# Designing a minibinder for a winged helix-turn-helix protein

The target is a DNA-binding winged helix-turn-helix protein from Burkholderiaceae, possibly just one domain of it.

Target sequence: MTVTERPANYGTSMIGLGRFQIDLEMRTLHQSGTLVPVGSRAFDILAVLVSAAGRLVTKDELLDSVWPKTVVEENNIQVHLSALRKILGEDRNLIVTIPGRGYQLRQRPVESRAPAVESRAF

Starting binder, 67 residues: MSIKEILEEAEKKDPKKFRKFFLEMMDGKSREFLKMLAKLSKEEYNEILDYFNEMEDKVYDELLKEQ

The predicted pose of the binder on its target:
């Protein structure tokens, strides 16, 4: 019964997560309008979780998405997750590890379409 | 005693043993424990989940420093 997905969401630029905004097309992370440096793999993990919109993402799904042509690296999702959580600071709890299962966002990401009208509210 | 309090006490008593348990549990190797977690109330589960997520960064930071 979930037919409420908005097909014309071409405001596409930003998705809100806590105090951060994520641009999936430009692959950038922002906080209060400021670009926040993030590693490419850490960003890819974040992007998968945001796209899942709160659904559980299994470890295998994440590995296939972020390292699709994986060389022999030890499982280091946790290394990149730790880096992400340090970047998120007070919002670190939004990325949730489900023991033995996978990962998910605690909150659904909030689309930040360019309703410029709100930025002009006095 | 809540499950969270039991875990906190176990960590204090023997941090190295707790770390081994924690890493194995997060990797899915503590099947009985994980099944017990699945039977908790939503509130209890979320409390334990929060605890484990805070510990994940701490444990991995400690592991990296030991390198």
């Amino acid at each position: 019964m979930t037919v409420t997905e908005r097909p014309a969401n071409y405001g596409t630029s930003m998705i809100g997560l806590g105090r951060f905004q994520i641009d999936l097309e430009m692959r950038t992370l922002h906080q209060s309008g400021t670009l926040v440096p993030v590693g490419s793999r850490a960003f890819d993990i974040l992007a998968v979780l945001v796209s899942a919109a709160g659904r559980l993402v299994t470890k295998d799904e994440l590995l296939d998405s972020v390292w699709p042509k994986t060389v022999v690296e030890e499982n280091n999702i946790q290394v990149h997750l730790s880096a992400l959580r340090k970047i998120l600071g007070e919002d670190r709890n939004l990325i949730v590890t489900i023991p033995g299962r996978g990962y998910q966002l605690r909150q659904r990401p909030v689309e930040s379409r360019a309703p410029a009208v709100e930025s002009r509210a006095f | 005693m809540s499950i969270k309090e039991i875990l906190e006490e176990a960590e204090k008593k023997d941090p190295k043993k707790f770390r081994k348990f924690f890493l194995e549990m997060m990797d899915g190797k503590s099947r009985e424990f994980l099944k017990m977690l699945a039977k908790l109330s939503k509130e209890e589960y979320n409390e334990i989940l929060d605890y484990f997520n805070e510990m994940e960064d701490k444990v991995y930071d400690e592991l990296l420093k030991e390198q």

The site on the target includes a helical face bearing Gln78, Val79, Leu81, Ser82, Arg85 and Lys86. Beside it, a strand carrying Thr97 turns through Pro99 and Gly100 and returns with Tyr103. Lys59 and Arg106 add further positive charge. The binder approaches with its second, third and fourth helices.

All structures and binding effects here come from computer prediction, not from experiment. Each mutant combines several swaps in the binder and is compared with the best design so far.

## S30E/L34F/Y60G

Swap in S30E/L34F/Y60G and the binder is predicted to bind more strongly. Binder Phe34 covers the target's Gly100 as well as Pro99, which leucine already reached. Gly60 gives up tyrosine's contact with target Gln78, and binder Glu56 now hydrogen-bonds to that residue, so removing the ring may make room. Glu30 makes no lasting contact. All three swaps carry forward.

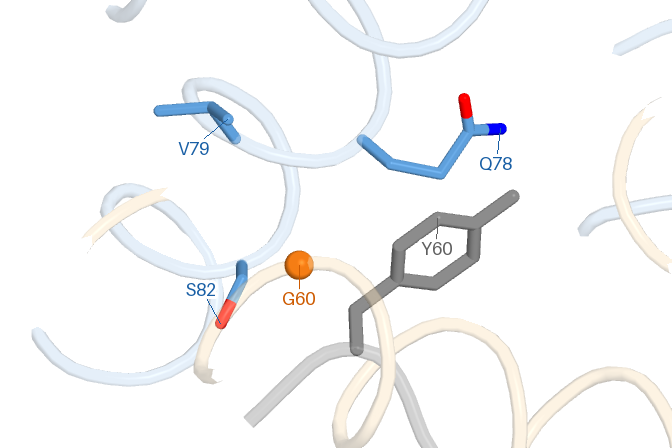
Y60G near target Gln78, Val79 and Ser82, with the old side chain in gray, the new in orange and target residues in blue. Only one of the repeated predictions is pictured each time, with dashes for its possible hydrogen bonds; some don't hold up in repeat predictions, and the text doesn't count them.

## E24D/F34W/L49Q

Mutant E24D/F34W/L49Q is classed as strongly affinity-reducing in the prediction. Binder Leu49 lies against the target's Ile98 and Pro99, whereas glutamine only skims that stretch. A polar amide probably suits this greasy patch poorly. Trp34 keeps phenylalanine's contacts, though its bulk may also cost something, and position 24 stays off the interface.

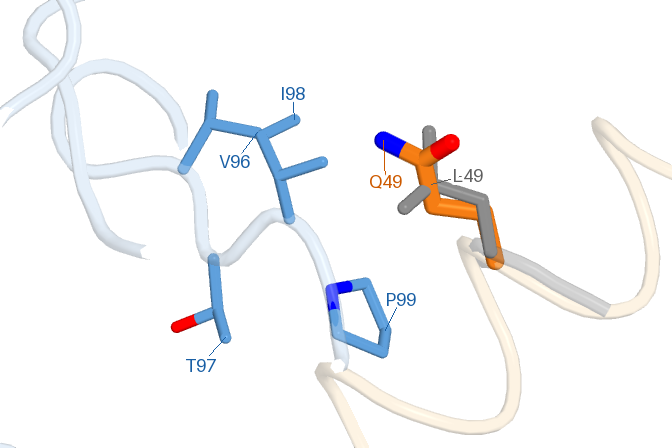
L49Q beside target Val96, Thr97, Ile98 and Pro99.

## A10L/M25I/L63I

The A10L/M25I/L63I substitutions enhance predicted affinity. Binder Met25 only grazes the target's turn, but Ile25 makes a main-chain hydrogen bond with Gly100. Since any residue has a main chain, isoleucine presumably helps by positioning it. Ile63 trades target Asn75 for Val79, a better hydrophobic match, while Leu10 lies away from the target. This becomes the best design so far.

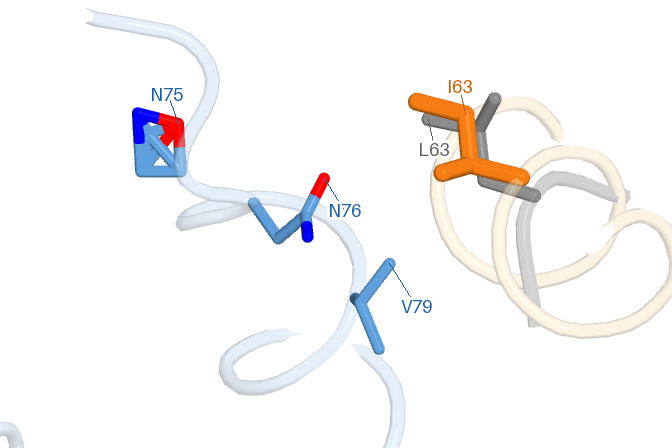
L63I with target Asn75, Asn76 and Val79.

## L23S/F34L/E56H

Upon L23S/F34L/E56H, the complex is predicted to form much less readily. Binder Glu56 hydrogen-bonds to the target's Gln78, Thr97 and Tyr103 and forms a salt bridge with Arg85. Histidine fills the same space but, being mostly uncharged, keeps only the Tyr103 bond, a likely source of the loss. Ser23 also lets go of target Gln78, while Leu34 still meets the turn.

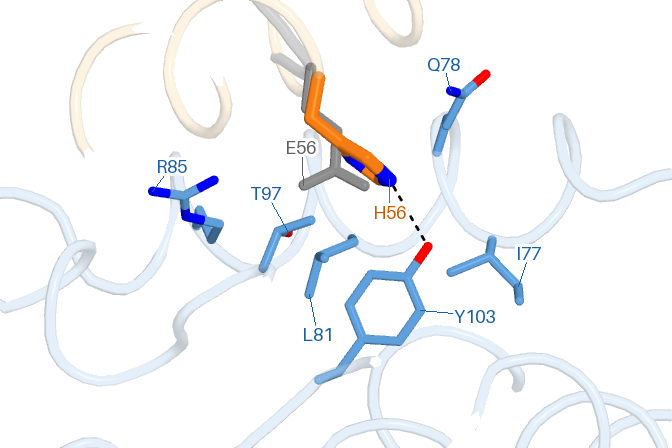
E56H among target Ile77, Gln78, Leu81, Arg85, Thr97 and Tyr103.

## E56Q/D61Y/L64V

Swap in E56Q/D61Y/L64V and the modelled binder ends up far weaker. Binder Gln56 has glutamate's shape without its charge and retains only the hydrogen bond to target Thr97. Tyr61 loses aspartate's links to target Ser82 and Lys86, while Val64 still touches Val79. Removing acids from opposite a basic helix is the probable cause.

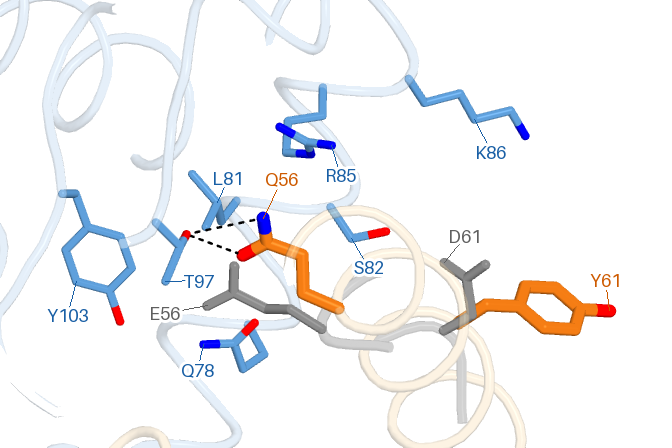
E56Q and D61Y facing target Gln78, Leu81, Ser82, Arg85, Lys86, Thr97 and Tyr103.

## L23M/E56A/D57Q/I63K

For L23M/E56A/D57Q/I63K, the computed classification is strongly affinity-reducing. Binder Ala56 is too short and nonpolar to maintain glutamate's network. Gln57 hydrogen-bonds to target Ser82 but forfeits aspartate's salt bridges with Arg85 and Arg92, so Arg85 loses both acidic partners. Met23 leaves target Gln78, and Lys63 stays against Val79.

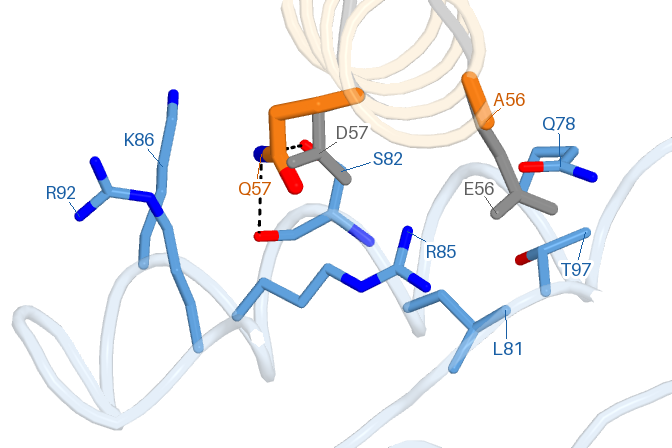
D57Q and E56A with target Gln78, Leu81, Ser82, Arg85, Lys86, Arg92 and Thr97.

## M26F/D57N/G60Q/Q67F

The M26F/D57N/G60Q/Q67F substitutions sharply reduce predicted affinity. The mutant cannot be placed reliably on the target, so its contacts are unknown. Binder Met26 had nestled against target Thr97 and Pro99, where a rigid ring may not fit. Asn57 removes a charge, Gln60 adds bulk near the target's helix, and Phe67 alters the binder's tip. Any of these could contribute.

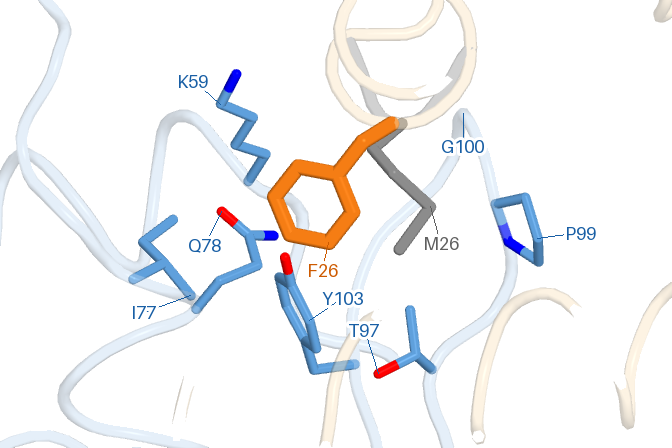
M26F, laid onto the earlier design's pose, near target Lys59, Ile77, Gln78, Thr97, Pro99, Gly100 and Tyr103.

## S2T/E11Y/N53S/E54I

Upon S2T/E11Y/N53S/E54I, the modelled complex forms more readily. Only binder position 53 touches the target, and serine keeps asparagine's hydrogen bond to Arg85 while releasing Thr97. Nearby, the binder resettles: Phe22 meets target Gln78, Ile25 meets Pro99, and Met26 moves from the turn toward Tyr103. The smaller serine may permit this, although the other swaps could act through the binder's fold. All four carry forward.

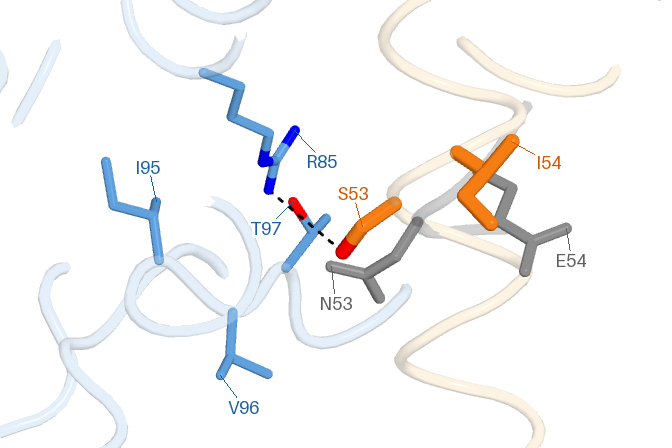
N53S and E54I near target Arg85, Ile95, Val96 and Thr97.

## L23Q/D57S/D61Y

Swap in L23Q/D57S/D61Y and predicted binding weakens. Binder Ser57 and Tyr61 abandon the salt bridges to target Arg85 and Lys86, respectively. Gln23 gains a hydrogen bond to target Gln78, but that apparently cannot make up for the lost charge pairing.

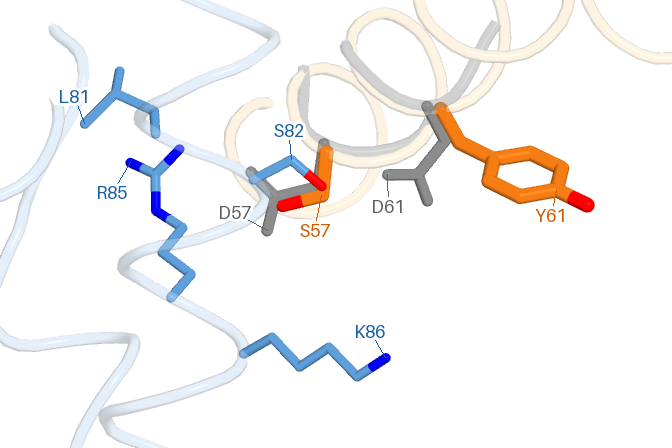
D57S and D61Y opposite target Leu81, Ser82, Arg85 and Lys86.

## T2S/I6E/I48L/F52L

Mutant T2S/I6E/I48L/F52L is classed as roughly affinity-neutral in the prediction. Binder positions 2, 6 and 48 have no lasting contact with the target. Leu52 keeps phenylalanine's hold on target Pro99 but not on Thr97, and binder Met26 returns to Pro99 as Ile25 and Leu37 leave it. This hydrophobic cluster seems able to rearrange at little cost. The swaps are not kept.

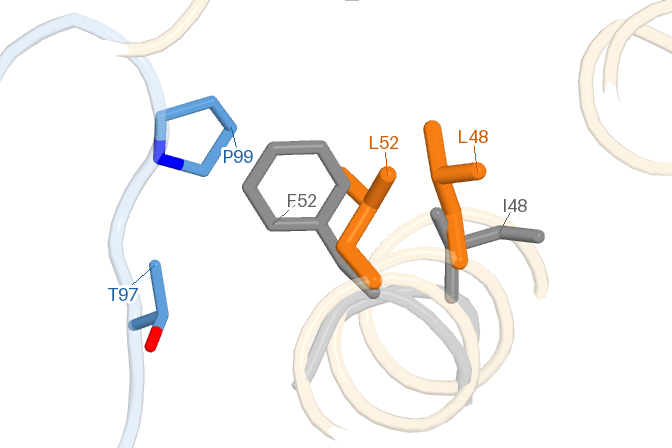
F52L and I48L with target Thr97 and Pro99.

## I25Y/M26K/I63H

The I25Y/M26K/I63H substitutions greatly reduce computed affinity. No dependable binding arrangement emerges, so only the old contacts can guide us. Binder Ile25 lay against target Pro99, Met26 against Thr97 and Tyr103, and Ile63 against Asn76 and Val79. All become more polar, and Lys26 brings positive charge to an already basic site, which plausibly disrupts docking.

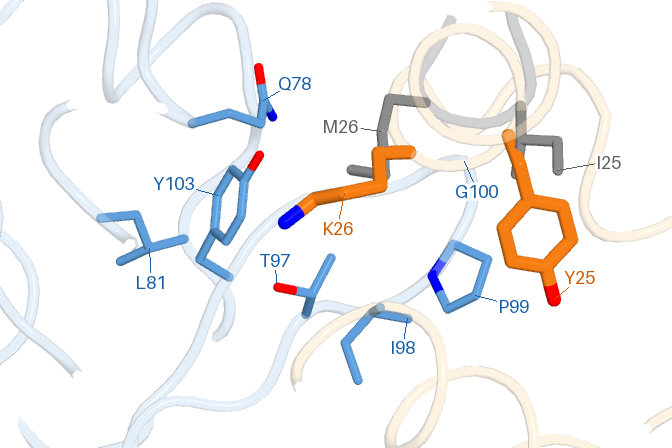
M26K and I25Y, laid onto the earlier design's pose, near target Gln78, Leu81, Thr97, Ile98, Pro99, Gly100 and Tyr103.

## D57Y/D61T/I63L

Upon D57Y/D61T/I63L, the complex is expected to form far less readily. Binder Tyr57 spreads across target Ser82, Arg85 and Lys86, and Thr61 still hydrogen-bonds to Ser82, but neither can form a salt bridge. Leu63 keeps target Val79 and loses Asn76. Covering the basic residues seems a poor substitute for pairing their charges.

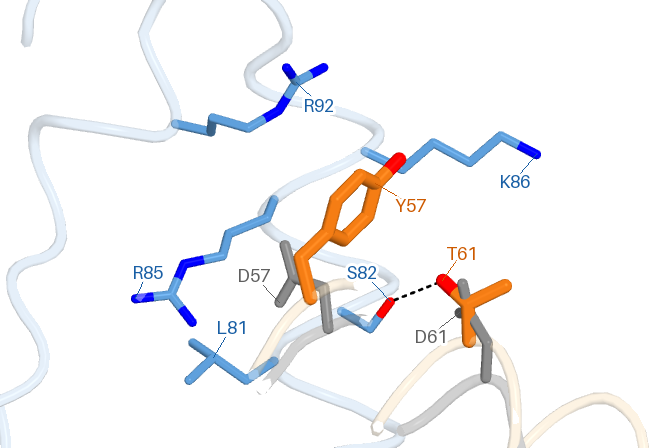
D57Y and D61T against target Leu81, Ser82, Arg85, Lys86 and Arg92.

## M26L/D27E/F52P

Swap in M26L/D27E/F52P and the binder ends up much weaker in the model. Binder Leu26 gains a main-chain bond to target Gly100 but loses Thr97 and Tyr103. Glu27 preserves the salt bridge to target Lys59. Pro52 keeps phenylalanine's partners, yet proline lacks the amide hydrogen a helix needs and may distort the fourth helix. Consistent with that, binder Leu49 slips off target Pro99.

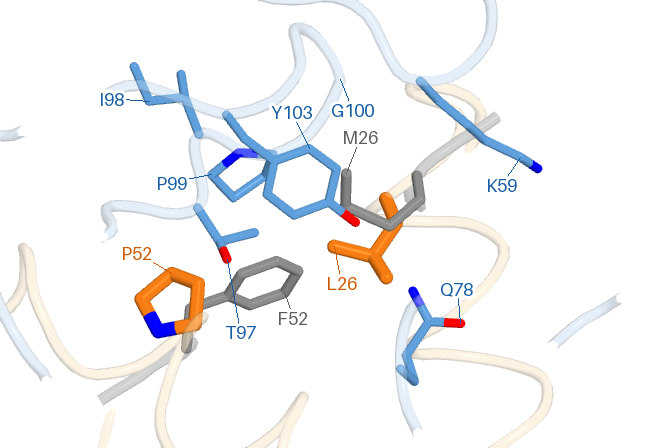
M26L and F52P with target Lys59, Gln78, Thr97, Ile98, Pro99, Gly100 and Tyr103.

## I6E/D27A/D57P

For I6E/D27A/D57P, the predicted classification is strongly affinity-reducing. Binder Ala27 cannot pair with target Lys59. Pro57 remains against target Ser82 and Arg85, but loses the salt bridge and probably strains its helix. Glu6 is off the interface and appeared earlier in a neutral mutant, making it the least likely cause.

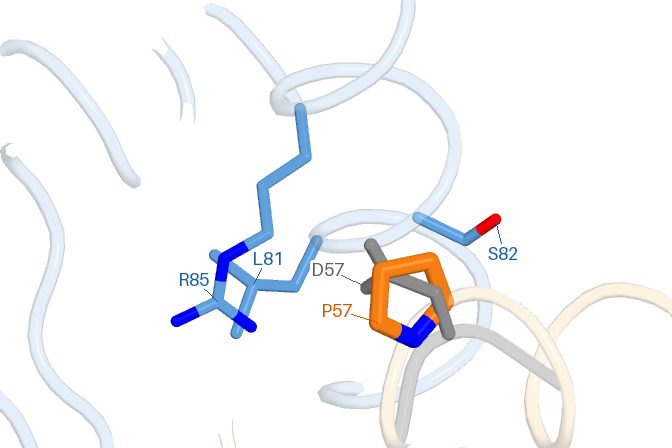
D57P beside target Leu81, Ser82 and Arg85.

## I25L/E56D/D61E

The I25L/E56D/D61E substitutions markedly reduce predicted affinity, although every charge is preserved. Binder Asp56 still pairs with target Arg85 but falls short of Leu81 and Tyr103. The longer Glu61 loses both the Ser82 hydrogen bond and the Lys86 salt bridge. Leu25 keeps the bond to target Gly100 but leaves Pro99. Side-chain length and shape appear to matter alongside charge.

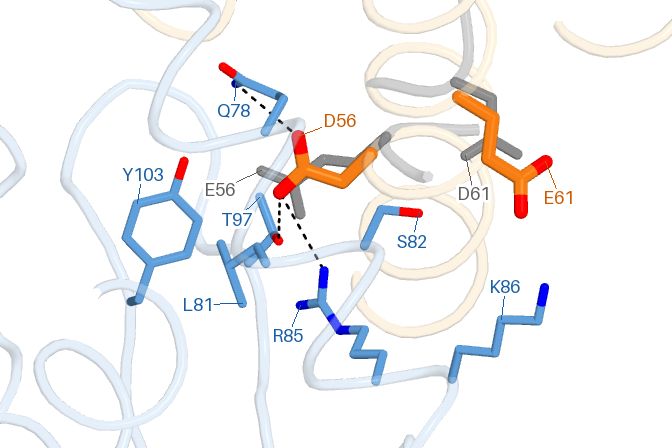
E56D and D61E with target Gln78, Leu81, Ser82, Arg85, Lys86, Thr97 and Tyr103.

## F21Y/F34M/G60Y

Upon F21Y/F34M/G60Y, the computed complex forms much less readily. Binder Met34 only brushes target Pro99 and Gly100, which phenylalanine covered. The restored Tyr60 lies against target Asn75 and Gln78, while binder Phe22 loses Gln78, suggesting that the ring crowds this spot. Tyr21 makes no lasting contact.

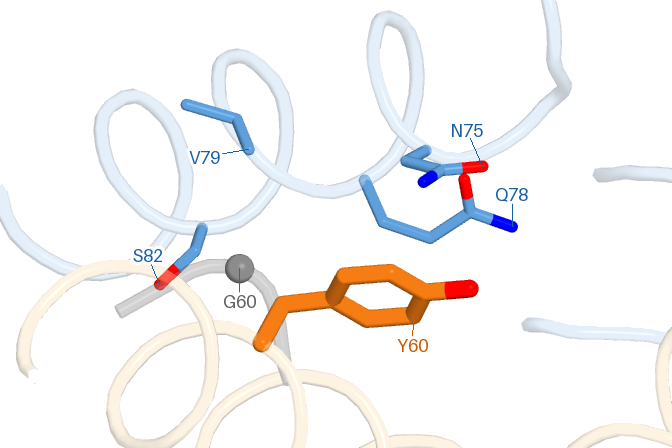
G60Y near target Asn75, Gln78, Val79 and Ser82.

## L23S/F34L/D50W/D57E

Swap in L23S/F34L/D50W/D57E and the binder is predicted to end up weaker. Binder Glu57 pairs with target Lys86 and Arg92 instead of Arg85, which also loses its hydrogen bond from binder Ser53. Trp50 exchanges a salt bridge with target Arg106 for contact with Asn93. Ser23 finds target Lys59, and Leu34 stays on the turn. The new contacts apparently do not repay the old.

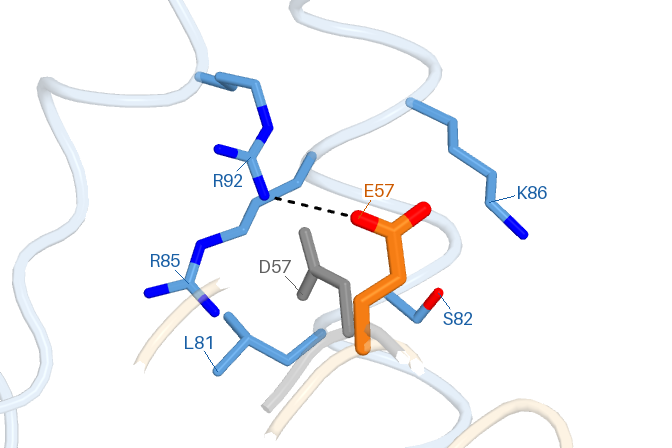
D57E among target Leu81, Ser82, Arg85, Lys86 and Arg92.

## D27W/Y45L/S53Q

Mutant D27W/Y45L/S53Q is classed as strongly affinity-reducing in the model. Binder Trp27 touches target Lys59 and hydrogen-bonds to Glu74, but the salt bridge is gone. Gln53 turns from target Arg85 to Thr97, and the contacts gained alongside Ser53 disappear, hinting that a small residue fits better here. Leu45 loses tyrosine's faint contact with target Ile98 and Pro99.

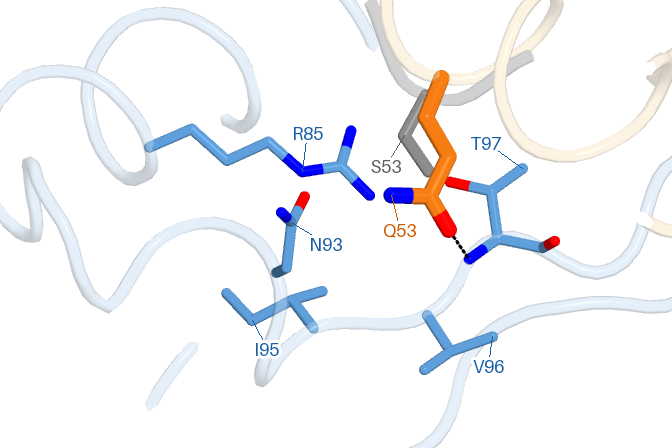
S53Q near target Arg85, Asn93, Ile95, Val96 and Thr97.

## L23T/M26Y/F34V

The L23T/M26Y/F34V substitutions greatly reduce expected affinity. Binder Val34 seems too short to reach target Pro99, and Ile25 leaves that residue too. Tyr26 keeps target Thr97 but loses Tyr103, while Thr23 shifts toward Glu74. A looser hydrophobic grip around the turn is the likely explanation.

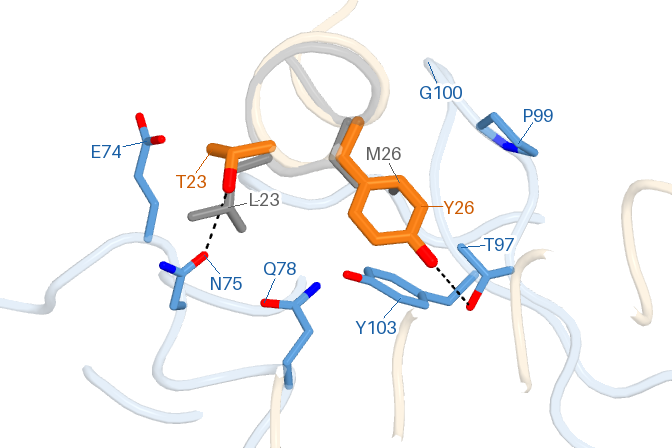
M26Y and L23T with target Glu74, Asn75, Gln78, Thr97, Pro99, Gly100 and Tyr103.

## What this target wants from a binder

The best design overall combines S30E/L34F/Y60G, A10L/M25I/L63I and S2T/E11Y/N53S/E54I. It is predicted to bind far better than the starting design, and its interface is modelled with confidence.

Final sequence: MTIKEILEELYKKDPKKFRKFFLEIMDGKEREFFKMLAKLSKEEYNEILDYFSIMEDKVGDEILKEQ

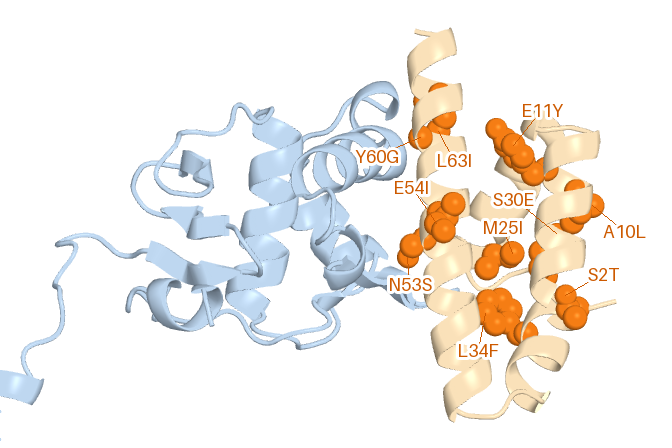
The whole final complex, with the target in pale blue, the binder in pale orange and the side chains that differ from the start as orange spheres.

No swap was tested alone, so these preferences are inferred from groups. The predictions favor acids of the right length opposite the target's basic residues. Binder Glu56 is central, linking target Gln78, Arg85, Thr97 and Tyr103, and every mutant replacing it fares far worse. Binder Asp57 also pairs with target Arg85, Asp61 with Lys86, Asp27 with Lys59 and Asp50 with Arg106.

They also favor a hydrophobic cradle for the target's Pro99 turn, built from binder Ile25, Phe34, Leu37, Leu49 and Phe52, with leucine apparently tolerated at 52. Flexible Met26 suits the neighboring target Thr97 and Tyr103, and binder Ile63 and Leu64 cover target Val79. Small residues are preferred at binder positions 53 and 60, serine and glycine in particular.

The predictions argue against neutralizing the acids, changing their length at 56, 57 or 61, making the cradle more polar, putting rings at 26 or 60, and placing proline within the fourth helix.